# Recognition of a Cysteine-Rich CPCC Domain by a Minibinder

A site built largely from loops poses a mixed chemical problem. Its exposed backbone and charged side chains are already well served by water, so a binder must replace the hydrogen bonds it displaces while covering whatever nonpolar surface is available. The target here, a cysteine-rich CPCC domain-containing protein from Bacillota, presented such a site to an 84-residue helical minibinder.

Target sequence: MENKKGVIRIDGFPYIHCPVCGTLVEEHDICEKCGYHNSGYGEKLDGPQGPMKLTLRECKELYEKGLPFK

Starting binder sequence: QLLFLSSKTRNKIMRIKNPIKQFFIKRIKKRPIKEVAEKAEKIVKTIKYIYEDEEDKDIKIYINYIENIVKLIKKNGVYALYLL

Backbone model:
């Protein structure tokens, strides 16, 4: 099903499901739906590991409430 | 200048630097470098928004630096990639 347990290769490019909203996005790209900038597959909930100031957990919570996050 | 940055500042810089490097590394063999750099410019614009109220001026200086490097890569191609 998945080529590398959650990483989907499309024409050689690595894709994941956005950890905030589930939209299919490239690794290290910004989600067009929710704006989350992912740090690749396997991000930790309480990181932060990438350029987002909030942790993944915090971004998911705000998204579920319909609130902006960055 | 870099030697005088706190470990907290250096960590934040690496959190910005590493995703931009990975973005290029994962794409440059399959896509034209100008296309990748144009996408990276949009990513840096978003990072500037994320850090717009950042009080640590070294972080803001670095974001401007990486923006300039991305523009240089767009103009000069892969030869500027080592500056990331």
């Amino acid at each position: 099903m998945e080529n590398k347990k959650g990483v989907i290769r499309i024409d050689g490019f690595p894709y994941i499901h956005c950890p905030v909203c589930g939209t299919l996005v490239e690794e290290h790209d910004i989600c067009e739906k929710c704006g989350y900038h992912n740090s690749g597959y396997g991000e930790k909930l309480d990181g932060p590991q990438g350029p987002m100031k909030l942790t993944l957990r915090e971004c998911k919570e705000l998204y579920e409430k319909g609130l902006p996050f960055k | 200048q870099l030697l005088f940055l706190s470990s907290k500042t250096r960590n934040k810089i690496m959190r910005i630097k590493n995703p931009i490097k990975q973005f290029f590394i994962k794409r440059i063999k399959k896509r034209p470098i100008k296309e990748v750099a144009e996408k990276a410019e949009k990513i840096v614009k978003t990072i500037k928004y994320i850090y717009e109220d950042e009080e640590d001026k070294d972080i803001k200086i670095y974001i401007n630096y990486i923006e300039n490097i991305v523009k240089l890569i767009k103009k000069n191609g892969v030869y500027a990639l080592y500056l990331l």

The target offered an acidic stretch (E26, E27 and D29), the rings of F13, H28 and H37, a loop around P51, and positive charges at K53 and K70. The binder faced these with its first two helices and the adjoining loops. All structures and outcomes were computed predictions, and none was measured in a laboratory. Each trial modified the working design, meaning the best design up to that point, and was judged against it.

## Trial 1: R15Y and R27K

Following R15Y and R27K, the target was predicted to be bound less well than by the starting design. Both arginines lay in binder helix 1. R15 had hydrogen-bonded to the target backbone at G50 and M52, while R27 had formed a salt bridge with target E26 and a hydrogen bond to the backbone of E27. The variant could not be placed reliably, so its contacts were unknown, and neither substitution could be blamed alone. Both were discarded.

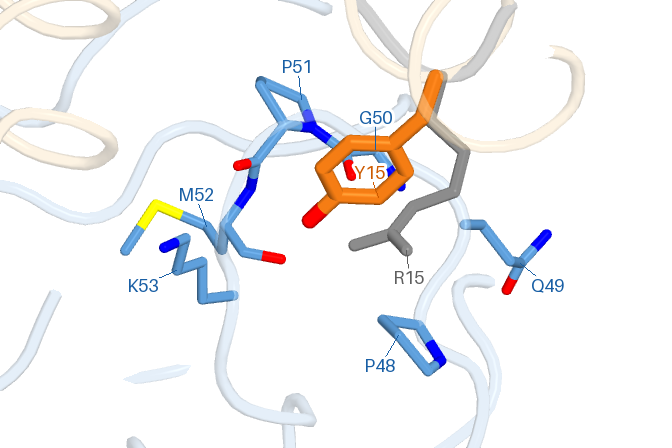
R15Y laid onto the earlier design's pose near target P48 to K53, with the old side chain gray, the new one orange and target residues blue. Dashes in these pictures mark polar contacts in a single prediction; a bond that most other predictions lack is treated as absent in the text.

## Trial 2: P19Y

When P19Y was modeled, the complex was greatly stabilized. The proline in helix 1 had touched only target P51. Tyrosine kept that contact, lay against target H28 and H37, and hydrogen-bonded to H37 and the backbone of D29. Nearby, binder I16 reached target P51, binder R27 bonded to the backbone of target H28, and binder T46 bonded to target H37. The gain probably came from a ring that spanned several target side chains while its hydroxyl found polar partners. P19Y entered the working design.

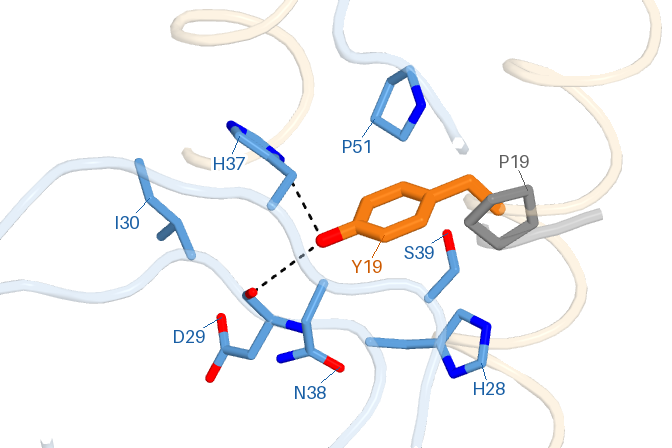
P19Y among target H28, D29, H37 and P51.

## Trial 3: R27V

The R27V variant was predicted to be a far weaker binder than the working design. Arginine had by now paired with target E26 and D29 and hydrogen-bonded to the backbone of E27 and H28. Valine merely grazed E26. Although binder K39 found a salt bridge to target E26, this apparently could not replace a long cationic group within the acidic stretch. R27 was retained.

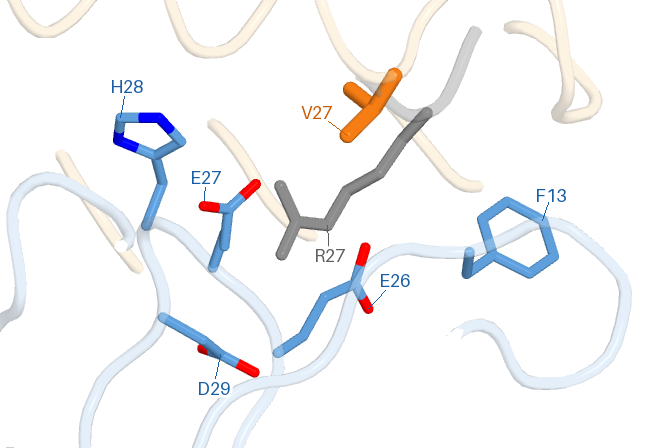
R27V beside target F13 and E26 to D29.

## Trial 4: Y19M and Y51A

The predicted affinity of the variant carrying Y19M and Y51A came out far behind that of the working design. Methionine lacked the ring and hydroxyl with which Y19 had engaged target H28, D29 and H37. Alanine removed most of Y51, a helix 2 residue that had rested against target K53 and bonded to the backbone of P51. No dependable binding arrangement emerged, and the loss could not be apportioned. Both tyrosines stayed.

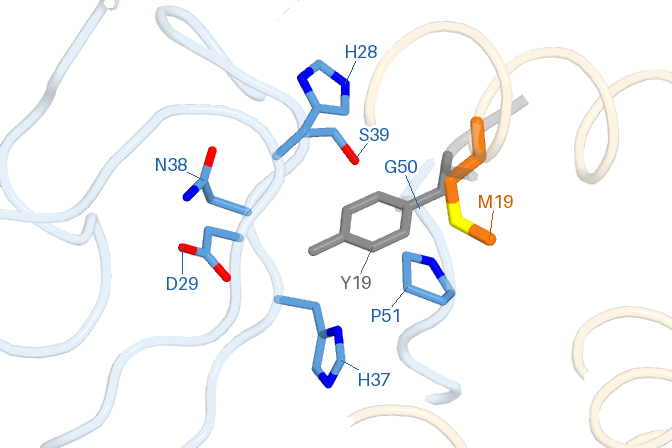
Y19M laid onto the earlier design's pose near target H28, D29, H37 and P51.

## Trial 5: T46S

In the presence of T46S, modeled binding appeared enhanced. Threonine in helix 2 had touched target I30 and hydrogen-bonded to H37. Serine gave up the I30 contact but kept the bond, and binder I43 settled against target H37. Removing a methyl group may have let the helix fit the histidine more comfortably. T46S was carried forward.

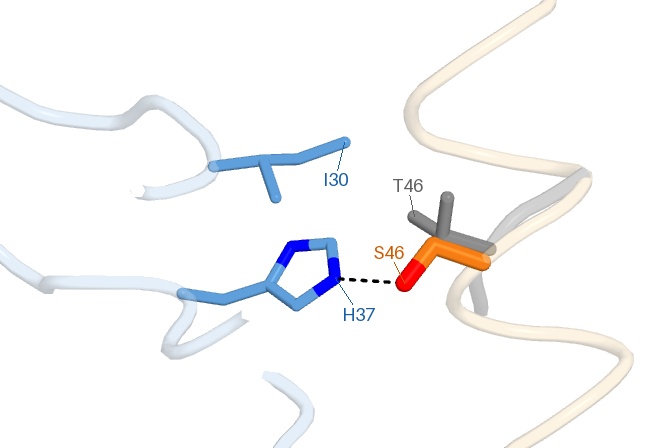
T46S beside target I30 and H37.

## Trial 6: E54Y

Following E54Y, the target was expected to be held less tightly. Glutamate, in the loop after helix 2, had formed a salt bridge with target K53, whereas tyrosine simply leaned against that lysine. New backbone hydrogen bonds appeared at target G12 and K53, but the charge pair seemed to be worth more. E54 was kept.

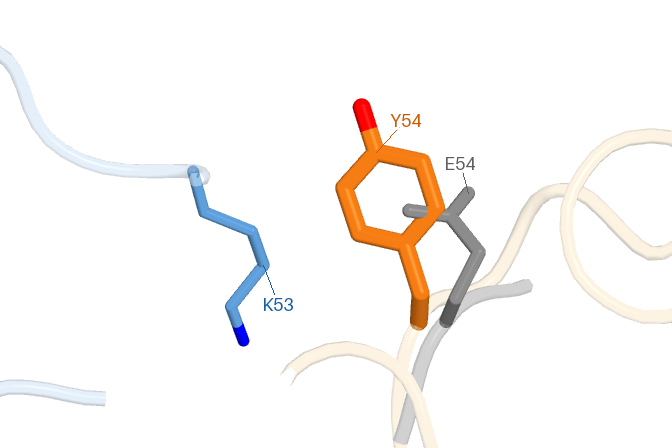
E54Y beside target K53.

## Trial 7: R27Q

When R27Q was modeled, the complex was strongly destabilized. Glutamine hydrogen-bonded to target E26, but lost arginine's salt bridges with E26 and D29 and its bonds to the target backbone. Binder Y19 also lost its bonds to target D29 and H37, turning to the backbone of H28. Polarity alone thus seemed insufficient at position 27, and the substitution was dropped.

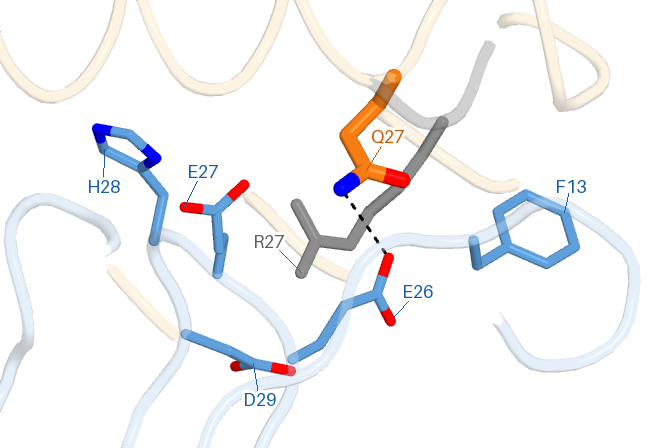
R27Q near target E26, E27, H28 and D29.

## Trial 8: Y79H

The Y79H variant was about the same as the working design in predicted binding. Position 79 lay in helix 4, where neither tyrosine nor histidine made a lasting contact with the target, which probably explained the indifference. The working design kept Y79.

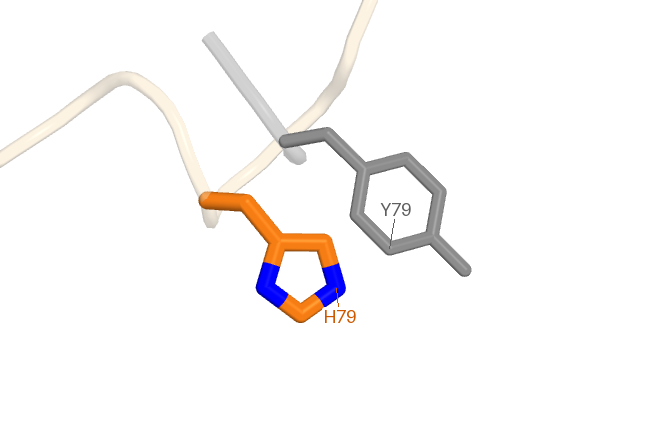
Y79H, with no target residue close enough to be drawn.

## Trial 9: Y51W and I73V

The computed affinity of the variant carrying Y51W and I73V came out ahead. Like tyrosine, tryptophan hydrogen-bonded to the backbone of target P51 and lay against K53. Position 73, in helix 3, had no persistent target contact before or after. The broader indole may have covered the lysine's hydrocarbon chain better while still donating a hydrogen bond, but the unchanged contacts did not explain the gain or identify its source. Both substitutions were adopted.

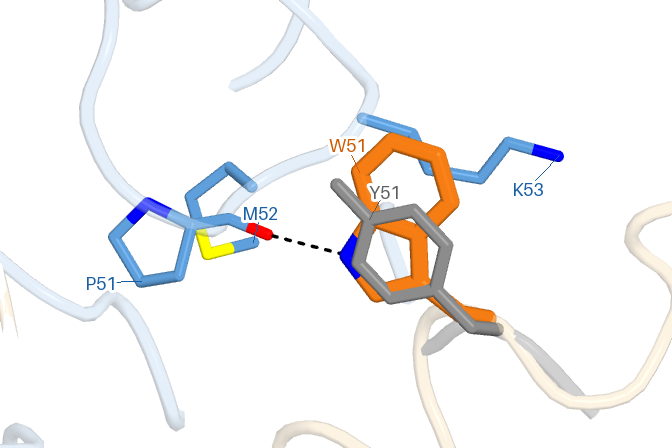
Y51W beside target P51, M52 and K53.

## Trial 10: I47W

In the presence of I47W, predicted binding appeared diminished. Isoleucine in helix 2 had rested on target P51. Tryptophan preserved that contact and added a hydrogen bond to target H37, but the histidine lost its bond to binder Y19 and its contact with binder I43. The bulky ring plausibly displaced better partners. I47 remained.

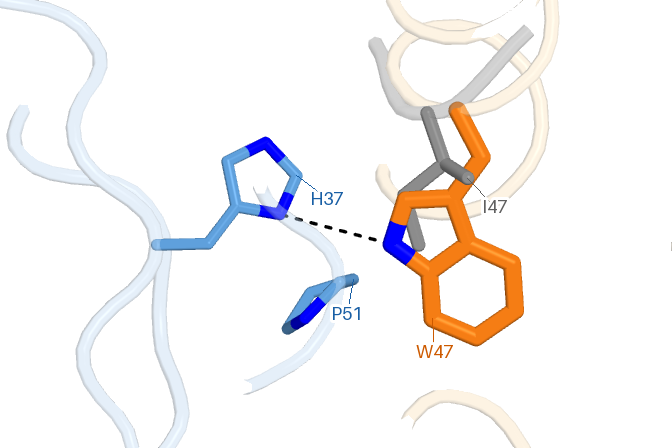
I47W near target H37 and P51.

## Trial 11: I50V

Following I50V, the target was predicted to be bound less well. Isoleucine, late in helix 2, had touched target M52, K53 and K70. Valine, one carbon smaller, no longer reached K53, and binder I43 shifted from target H37 to I30. The extra nonpolar reach appeared useful, and I50 was retained.

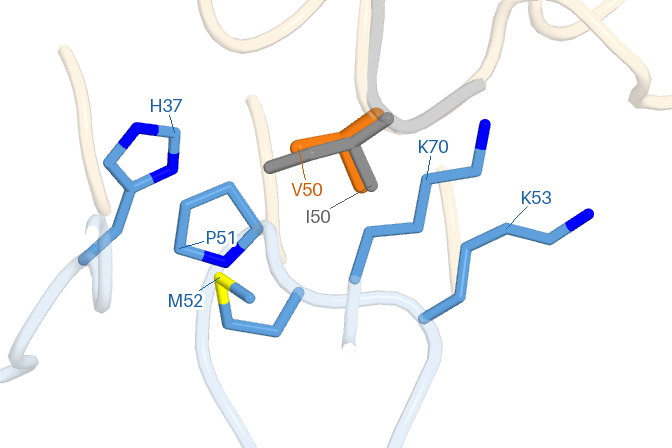
I50V among target M52, K53 and K70.

## Trial 12: K26R and R31E

When K26R and R31E were modeled together, the complex was greatly destabilized. In helix 1, arginine kept lysine's hydrogen bond to target H28 but lost its salt bridge to E27. In the following loop, glutamate at position 31 still touched target F13 but could not pair with E26. Binder K39 also lost its bridge to target D29. Charge reversal beside the acidic stretch was a likely cause, although neither substitution was tested alone. Neither was kept.

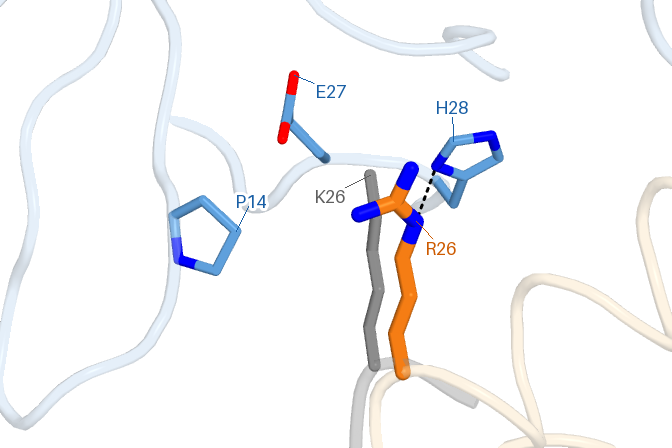
K26R beside target P14, E27 and H28.

## Trial 13: Y19W and S46R

The variant with Y19W and S46R was a weaker predicted binder than the working design. Tryptophan spread further across the target, reaching S39 and G50 and bonding to the backbone of N38, but lacked tyrosine's hydrogen bonds to D29 and H37. Arginine lay against target I30 and H37 without serine's hydrogen bond. Broader coverage apparently failed to repay the lost polar contacts, though either substitution could have been responsible. Both were set aside.

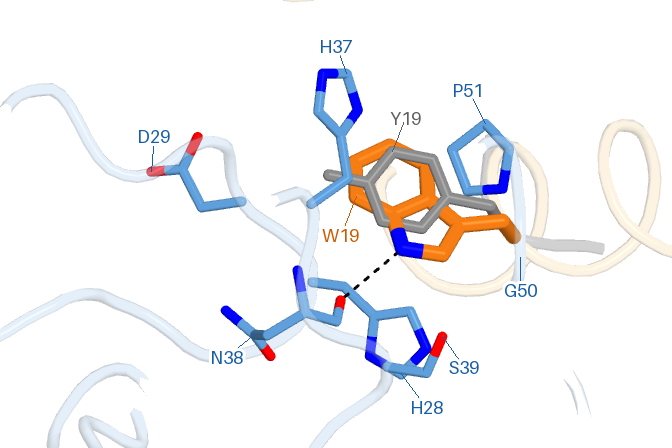
Y19W among target H28, D29, H37, N38, S39, G50 and P51.

## Trial 14: R27N

The predicted affinity of the R27N variant fell behind that of the working design. Short, neutral asparagine sustained none of arginine's contacts with the acidic stretch. Binder K26 left its former contacts to pair with target E26 and bond to the backbone of E27. This partial takeover of arginine's role might explain why the loss was milder than with valine or glutamine. R27 stayed.

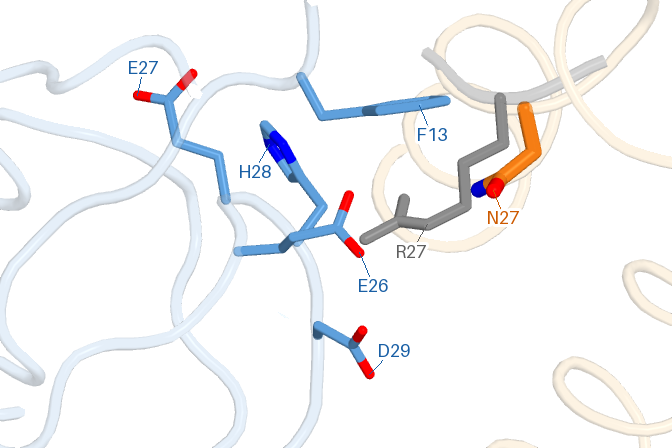
R27N near target F13 and E26 to D29.

## Trial 15: Y19H and K30V

In the presence of Y19H and K30V, modeled binding appeared sharply diminished. Histidine still touched target H28, H37 and P51 and bonded to H37, but its backbone partner was H28 instead of D29. Binder I16 also left target P51. Valine, in the loop after helix 1, kept lysine's contact with target F13 and added G12, while removing a positive charge. The shorter ring, the lost charge or both may have mattered. The working design was unchanged.

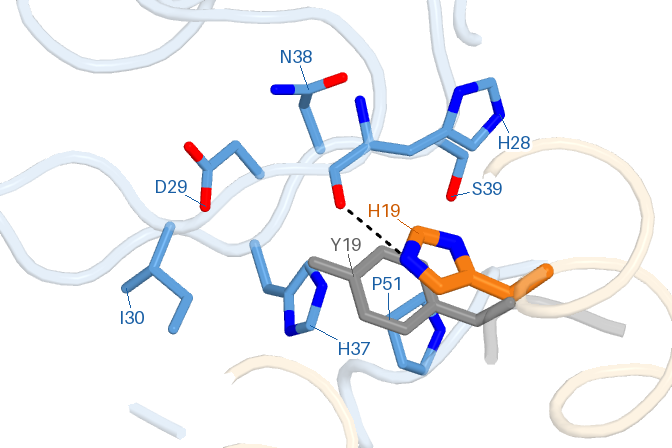
Y19H near target H28, D29, H37 and P51.

## Trial 16: Y19T

Following Y19T, the target was expected to be bound far less well. Threonine, like the original proline, touched only target P51, giving up tyrosine's contacts with H28, D29 and H37. This suggested that tyrosine's advantage depended on its size and reach, beyond simply replacing proline or supplying a hydroxyl. Y19 was retained.

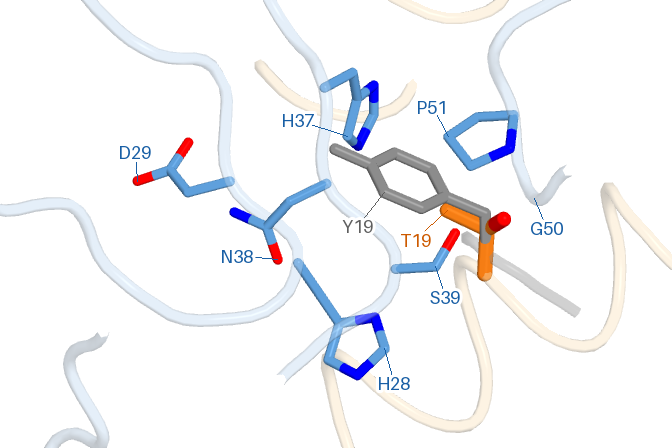
Y19T beside target H28, D29, H37 and P51.

## The resulting design

The best design overall carried P19Y, T46S, Y51W and I73V. It was predicted to bind far better than the starting design, and its interface was modeled with confidence.

Final binder sequence: QLLFLSSKTRNKIMRIKNYIKQFFIKRIKKRPIKEVAEKAEKIVKSIKYIWEDEEDKDIKIYINYIENIVKLVKKNGVYALYLL

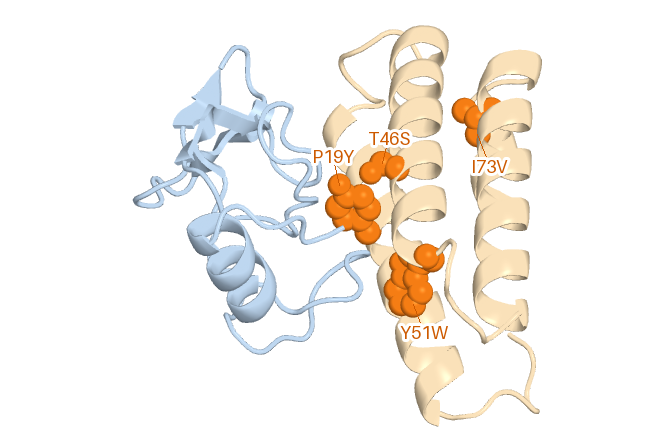
The whole final complex, with the target pale blue, the binder pale orange and side chains that differ from the start as orange spheres.

## What the target wanted

At the center of the interface, the predictions favored tyrosine at binder position 19, spanning target H28, H37 and P51 and hydrogen-bonding to H37 and the D29 backbone. Proline and threonine fared far worse. Variants with methionine, histidine or tryptophan also lost ground, although each carried a second substitution.

On either side, the predictions favored complementary charge. Binder R27 joined salt bridges to backbone recognition in the target's acidic stretch, supported by binder K26, R31 and K39. Binder E52, D53 and E54 answered target K53 and K70, though only E54 was probed. Binder R15 held the target backbone around G50, but was never varied alone.

Along helix 2, the favored binder residues were a small hydrogen-bonding serine at 46, isoleucines at 47 and 50, and an aromatic hydrogen-bond donor at 51, where tryptophan succeeded in company with I73V. The predictions argued against neutral residues at 27, giving up salt bridges, shortening position 50, and adding bulk that cost target H37 its existing partners.